User: The target is an IS30-family transposase from Bacillota, possibly just one domain of it: MAVYKSITFDNRKKIAALYAKGMSISDISDEVGVALRTLYVELKRGATGKLDQNQRPAYDPVLAQRTYQENIRRRGSGPKRKEVKK

The starting antibody Fv is: VH: QVQLVQSGGEVKKPGASVKVSCKASGYIFIIFMISWVRQAPGQGLEWMGWINPKKGKTNYEQKFQGRVTMTTDTSTGTAYMELRSLTSDDTAVYYCARSFGNFWDEDLEFALVVWGQGTTVTVSS VL: DIQLTQSPDSLAVSLGERATINCKSSQSDSDDDIDSFLYAWYQQKPGQPPKLLIYWMDVRVSGVPDRFSGSGSGTDFTLTISSLQAEDVAVYYCQQKNYSSITFGGGTKVDIK

How does it sit?

Model: Every structure and binding outcome here is a computer prediction, not a measurement. Numbering is sequential along each chain; binder residues carry HC or LC, and unlabelled residues are the target's.

The LC lies against a helix. LC I34 packs on R37 and LC F37 on Y40, while K44 receives hydrogen bonds from LC S36 and W56 and a salt bridge from LC D58. In the following loop, LC Y55 and HC F100 meet P57, and HC F32 meets Q55.

User: What happens with HC D107E and LC D58A/V61Y?

Model: The design ranks lower than the start. HC E107 packs on Y40 and LC Y61 reaches L51, but alanine cannot keep the LC D58 salt bridge to K44, and the LC W56 backbone hydrogen bond goes too. The new packing probably fails to repay those losses.

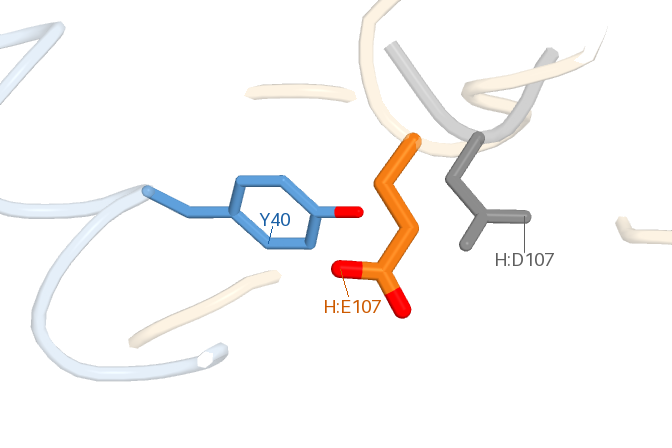
HC D107E beside Y40, with the old side chain gray, the new one orange and the target blue. These views use one predicted model apiece and draw its polar contacts as dashes; the discussion ignores those that don't recur across predictions.

User: And HC F32Y/N102E/D107Y?

Model: These swaps are predicted to impair binding greatly. HC Y32 trades packing on Q55 for R56 and a hydrogen bond to the N54 backbone, HC E102 forms a salt bridge with R56, and HC Y107 packs on Y40. These plausible contacts don't explain the drop.

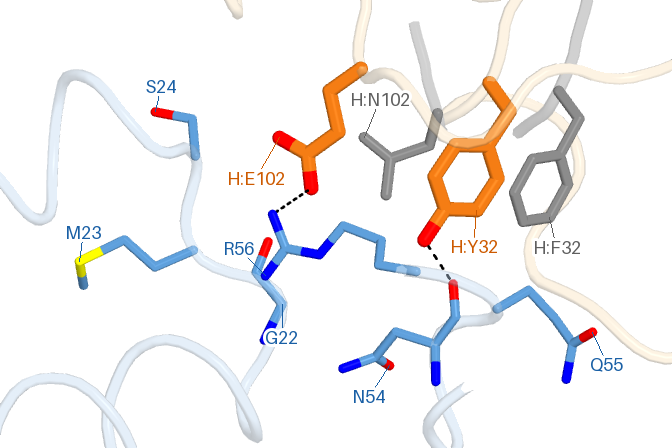
HC F32Y/N102E near S24, N54, Q55 and R56.

User: What about HC F100P/D105W with LC F37I?

Model: It ranks far lower, and the model cannot place it reliably. The swaps remove two aromatic rings, one from L51 and P57, the other from Y40 and K44. Proline may also distort the HC loop, but the causes can't be separated.

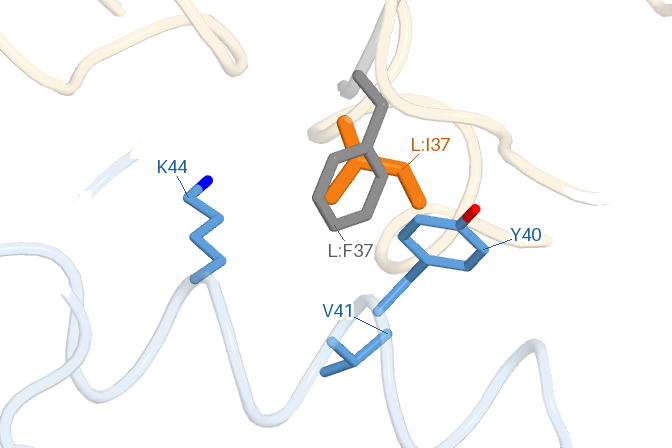
LC F37I with Y40, V41 and K44.

User: How does LC D33E/S36A/V59G fare?

Model: Predicted binding is much impaired, again with no dependable pose. LC D33 has no stable contact to lose, but alanine lacks the hydroxyl LC S36 offers K44, and glycine removes the LC V59 side chain from K44 and A47. Stripping both may be too much.

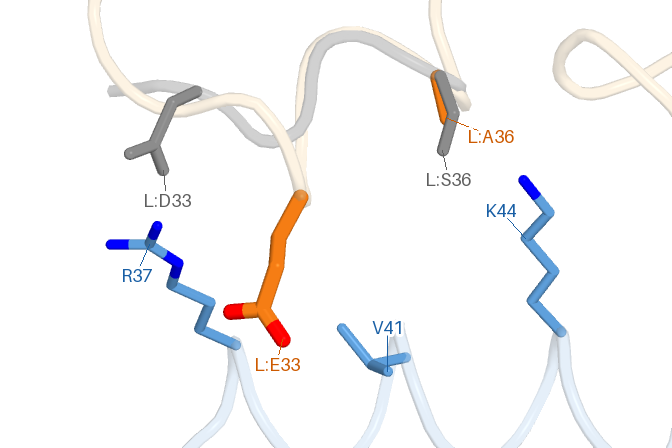
LC D33E/S36A laid onto the earlier pose, near R37, V41 and K44.

User: What do HC W104Q/D105E and LC V61L do?

Model: They are predicted to improve binding, so this design becomes the parent. The swapped residues offer little explanation: neither new HC side chain holds a contact, and LC L61 only brushes G49 and L51. The effect may be indirect, through the shape of the HC loop.

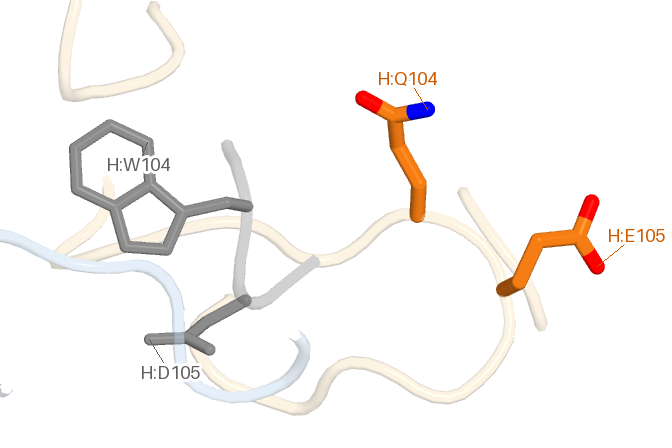
HC W104Q/D105E, with the old binder laid onto the new pose and no target residue close enough to draw.

User: Suppose that parent takes HC F100L and LC D32E/I34V.

Model: The result ranks lower. HC L100 still packs on P57, LC V34 still packs on R37, and LC position 32 stays out of contact. Two smaller side chains might fit less snugly, but the contact partners are unchanged.

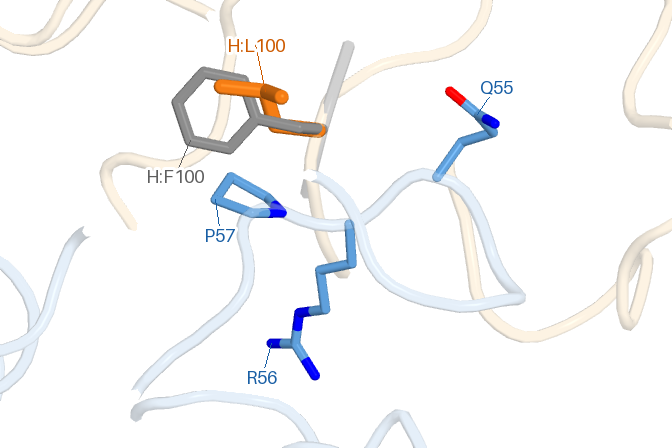
HC F100L beside Q55, R56 and P57.

User: And HC F100W/D107G/L108F with LC F37L?

Model: This ranks higher and is the new parent. HC W100 covers L51 as well as P57, HC F108 puts a ring against Y40, and LC L37 keeps Y40 and K44 while releasing V41. Glycine gives up the HC D107 hydrogen bonds to S26 and Y40, while HC E109 exchanges a salt bridge with R56 for a hydrogen bond to Y40. Repacking around Y40 may help, though no swap is isolated.

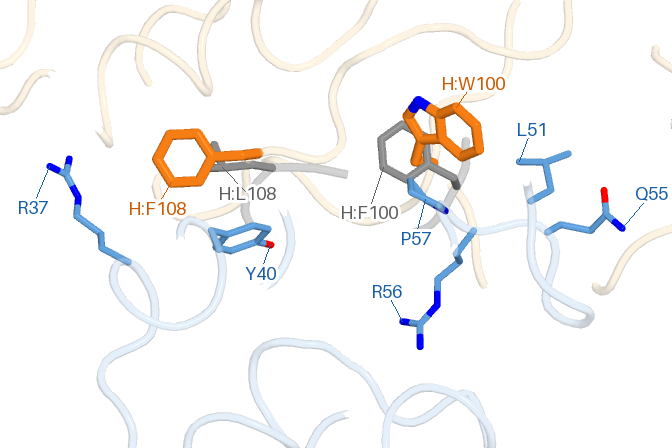
HC F100W/L108F with R37, Y40, L51 and P57.

User: What about LC D31Y/D32N/S36G/Y55W?

Model: Binding is predicted to suffer. LC Y31 gains packing on R37 and LC W55 keeps P57, but glycine loses the hydrogen bond to K44 and the pose moves. Removing two acids near a basic helix may also cost something.

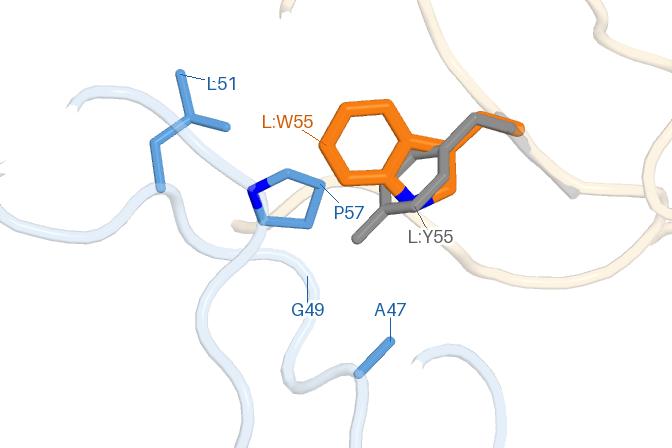
LC Y55W among A47, G49, L51 and P57.

User: How about HC Y27F with LC D32Y/Y55R?

Model: That design ranks far lower. The first two swaps alter only glancing contacts, whereas LC R55 abandons P57. The binder shifts, and HC E109 loses its hydrogen bond to Y40. A flexible, charged arginine is probably a poor substitute for a ring against proline.

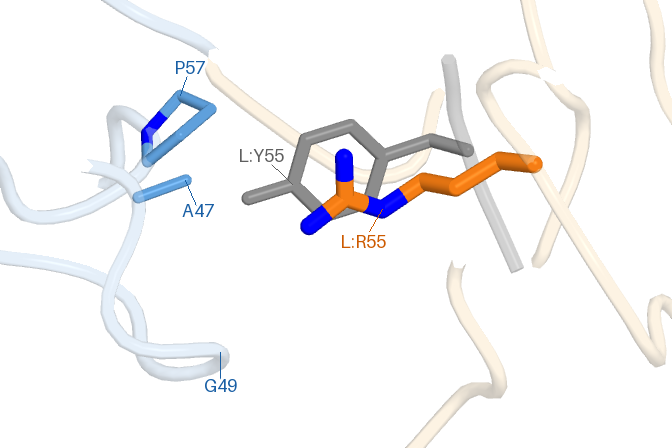
LC Y55R near A47, G49 and P57.

User: What does LC S36H/W56L/D58E give?

Model: A much lower rank. LC E58 preserves the salt bridge, but LC H36 no longer bonds to K44, and LC L56 loses both L43 and the backbone hydrogen bond to K44. In the altered pose, the salt bridge seems insufficient without its supporting neighbours.

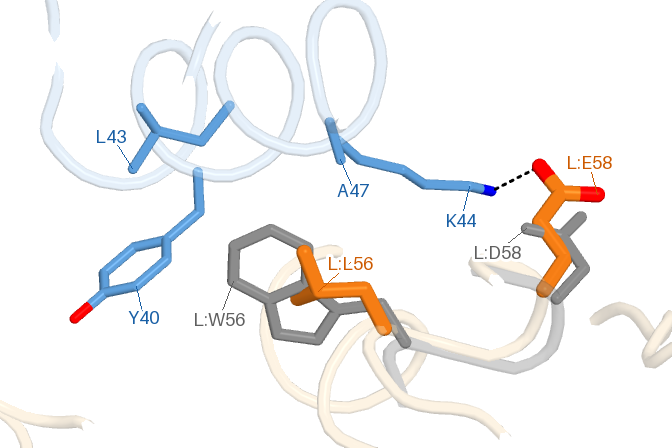
LC W56L/D58E around Y40, L43, K44 and A47.

User: And HC R98L with LC I34Y/S36E?

Model: The combination is predicted to impair binding. LC Y34 adds Y40 to its R37 contact, and LC E36 turns a hydrogen bond to K44 into a salt bridge. However, leucine cannot make the HC R98 hydrogen bond to the Q55 backbone, and HC E109 loses its bond to Y40 as the pose changes. Those losses may outweigh the gains.

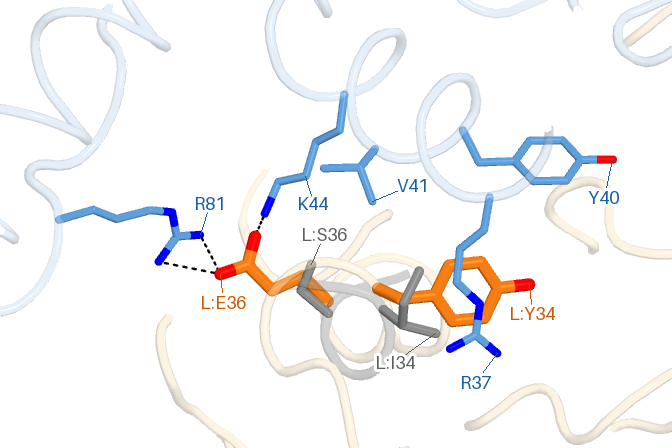
LC I34Y/S36E along R37, Y40, V41 and K44.

User: What happens with HC E109P and LC D31H/I34N/L37N?

Model: It falls far below the parent in rank. Proline removes the HC E109 contacts with I25 and Y40. The small, polar asparagines leave R37 scarcely touched and lose the packing on Y40 and K44, while LC H31 contacts nothing steadily. This helix face appears to need nonpolar cover.

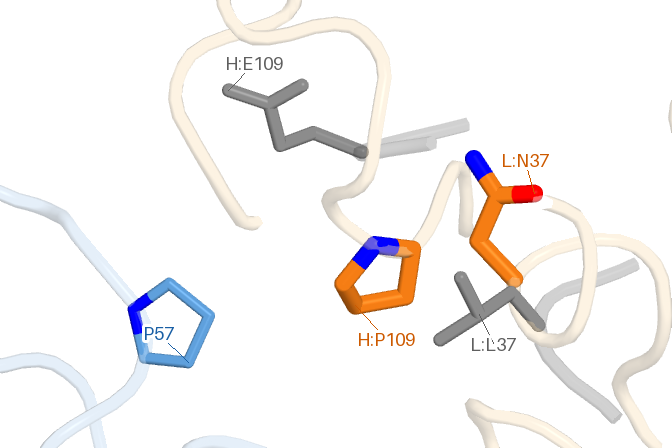
HC E109P and LC L37N near P57, with the old binder laid onto the new pose.

User: How does LC I34L/Y55R/V59L do?

Model: Predicted binding is greatly impaired. LC L34 keeps R37, but LC L59 loses A47 and LC R55 again leaves P57. The binder moves, pulling HC E109 off Y40. Two steep drops sharing LC Y55R make it a suspect, though it never appears alone.

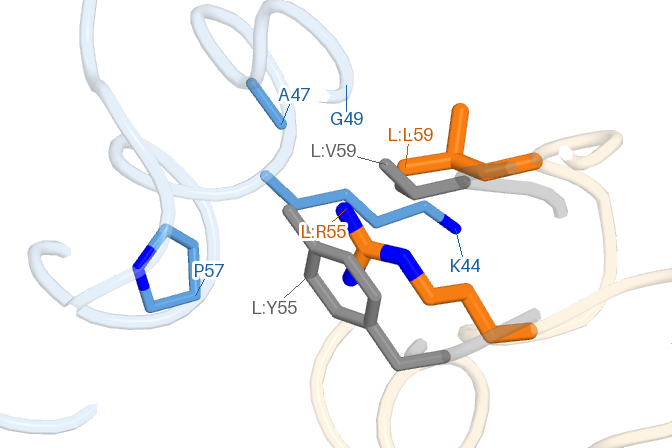
LC Y55R/V59L with K44, A47, G49 and P57.

User: What about HC W100L/N102Y and LC L61M?

Model: The design ranks higher, and all three swaps carry forward. HC N102 only grazes Y40, whereas tyrosine packs on G22 and R56, where a flat ring suits the arginine side chain. HC L100 keeps P57 but releases L51, and LC M61 still just brushes G49. The tyrosine is the likeliest contributor, since HC L100 also appears in a lower-ranked design.

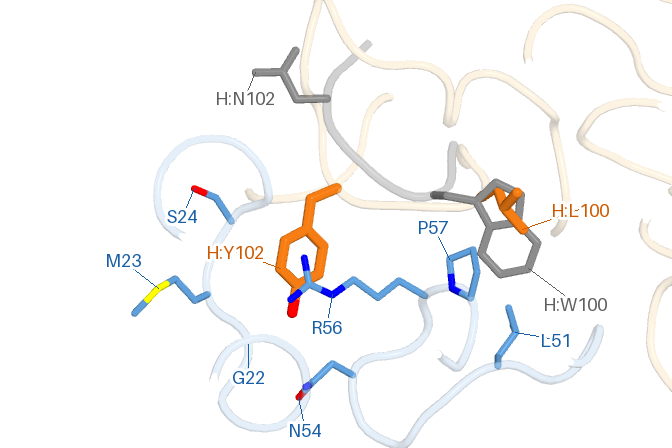
HC W100L/N102Y with G22, L51, R56 and P57.

User: And HC Y27F/Y102F with LC D33Y/S36D?

Model: This ranks lower. HC F27 still skims Q55, HC F102 keeps R56 but trades G22 for S24, and LC Y33 stays on V41. LC D36 gains a salt bridge to K44, yet the shifted pose separates HC E109 from Y40 and breaks the LC D29 salt bridge to R37, which may explain the decline.

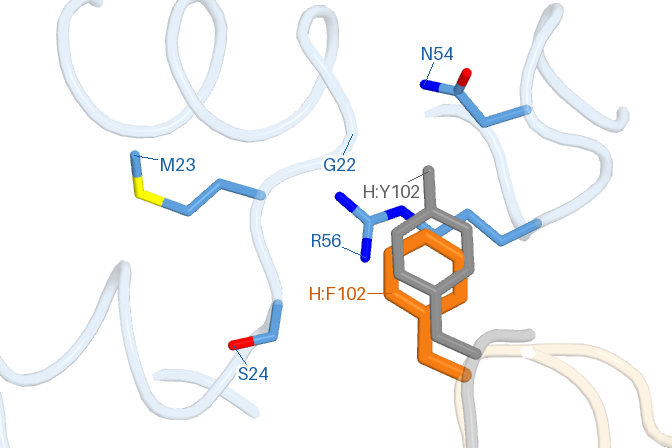
HC Y102F near G22, S24 and R56.

User: What do LC D33W/Y55L/V59Y do?

Model: They are predicted to impair binding sharply. LC W33 adds K44 to its V41 contact, and LC Y59 leaves K44 to reach P57 and hydrogen-bond to the G49 backbone. LC L55 hardly reaches P57, and the pose moves. The added bulk apparently cannot replace the original fit.

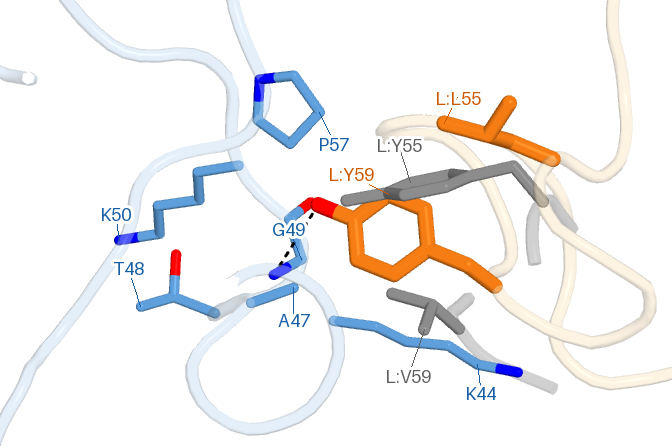
LC Y55L/V59Y among K44, A47, G49 and P57.

User: How about LC D32E/I34V/S36L?

Model: It ranks about level, so the parent stays. LC E32 makes no lasting contact, LC V34 keeps R37, and LC L36 packs on K44 instead of hydrogen-bonding to it. LC W56 also loses its bond to K44, while HC F108 gains R37. Packing along the lysine's carbon chain may compensate, so serine is not indispensable at LC 36.

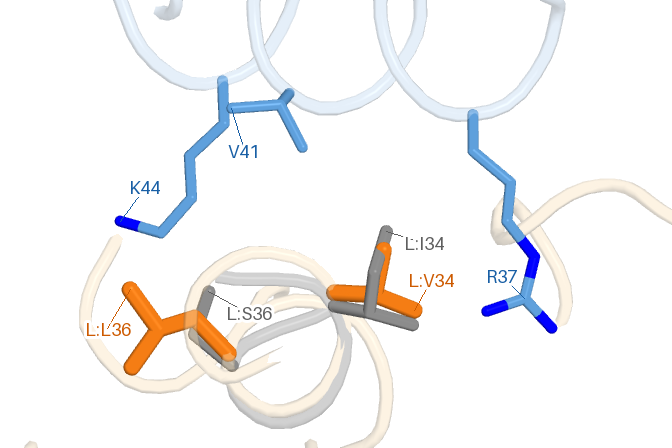
LC I34V/S36L beside R37, V41 and K44.

User: Which design is best overall?

Model: The one from HC W100L/N102Y and LC L61M, which ranks far higher than the start and has a confidently predicted interface. Relative to the start, it carries HC F100L/N102Y/W104Q/D105E/D107G/L108F and LC F37L/V61M.

Its sequence is: VH: QVQLVQSGGEVKKPGASVKVSCKASGYIFIIFMISWVRQAPGQGLEWMGWINPKKGKTNYEQKFQGRVTMTTDTSTGTAYMELRSLTSDDTAVYYCARSLGYFQEEGFEFALVVWGQGTTVTVSS VL: DIQLTQSPDSLAVSLGERATINCKSSQSDSDDDIDSLLYAWYQQKPGQPPKLLIYWMDVRMSGVPDRFSGSGSGTDFTLTISSLQAEDVAVYYCQQKNYSSITFGGGTKVDIK

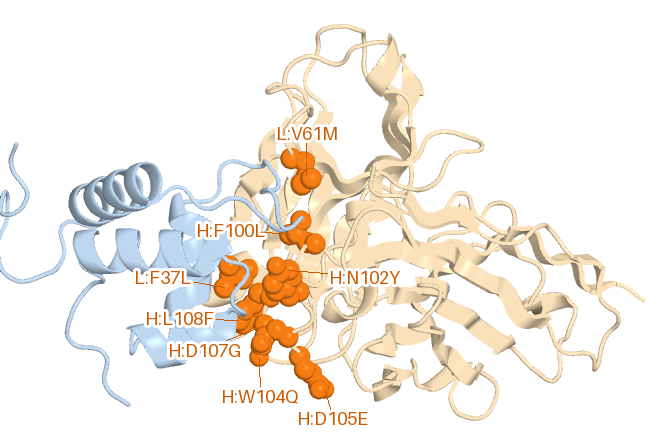
The final complex, with the target pale blue, the binder pale orange and side chains that differ from the start as orange spheres.

User: What does this target want from a binder?

Model: The predictions favor holding the helix and the following loop together, although grouped swaps leave individual roles uncertain. K44 is best served by an acid at LC 58, tryptophan at LC 56, valine at LC 59 and serine, or possibly leucine, at LC 36. Y40 suits nonpolar cover from HC F108 and LC L37, plus a hydrogen bond from HC E109. R37 takes a branched hydrophobic residue at LC 34 and a salt bridge from LC D29.

In the loop, they favor LC Y55 and a hydrophobic HC 100 against P57, HC R98 bonding to the Q55 backbone, and HC Y102 on G22 and R56.

They argue against replacing LC Y55, putting proline at HC 100 or 109, making LC 34 and 37 polar, or adding bulk and salt bridges at the cost of existing contacts with Y40, K44 and P57.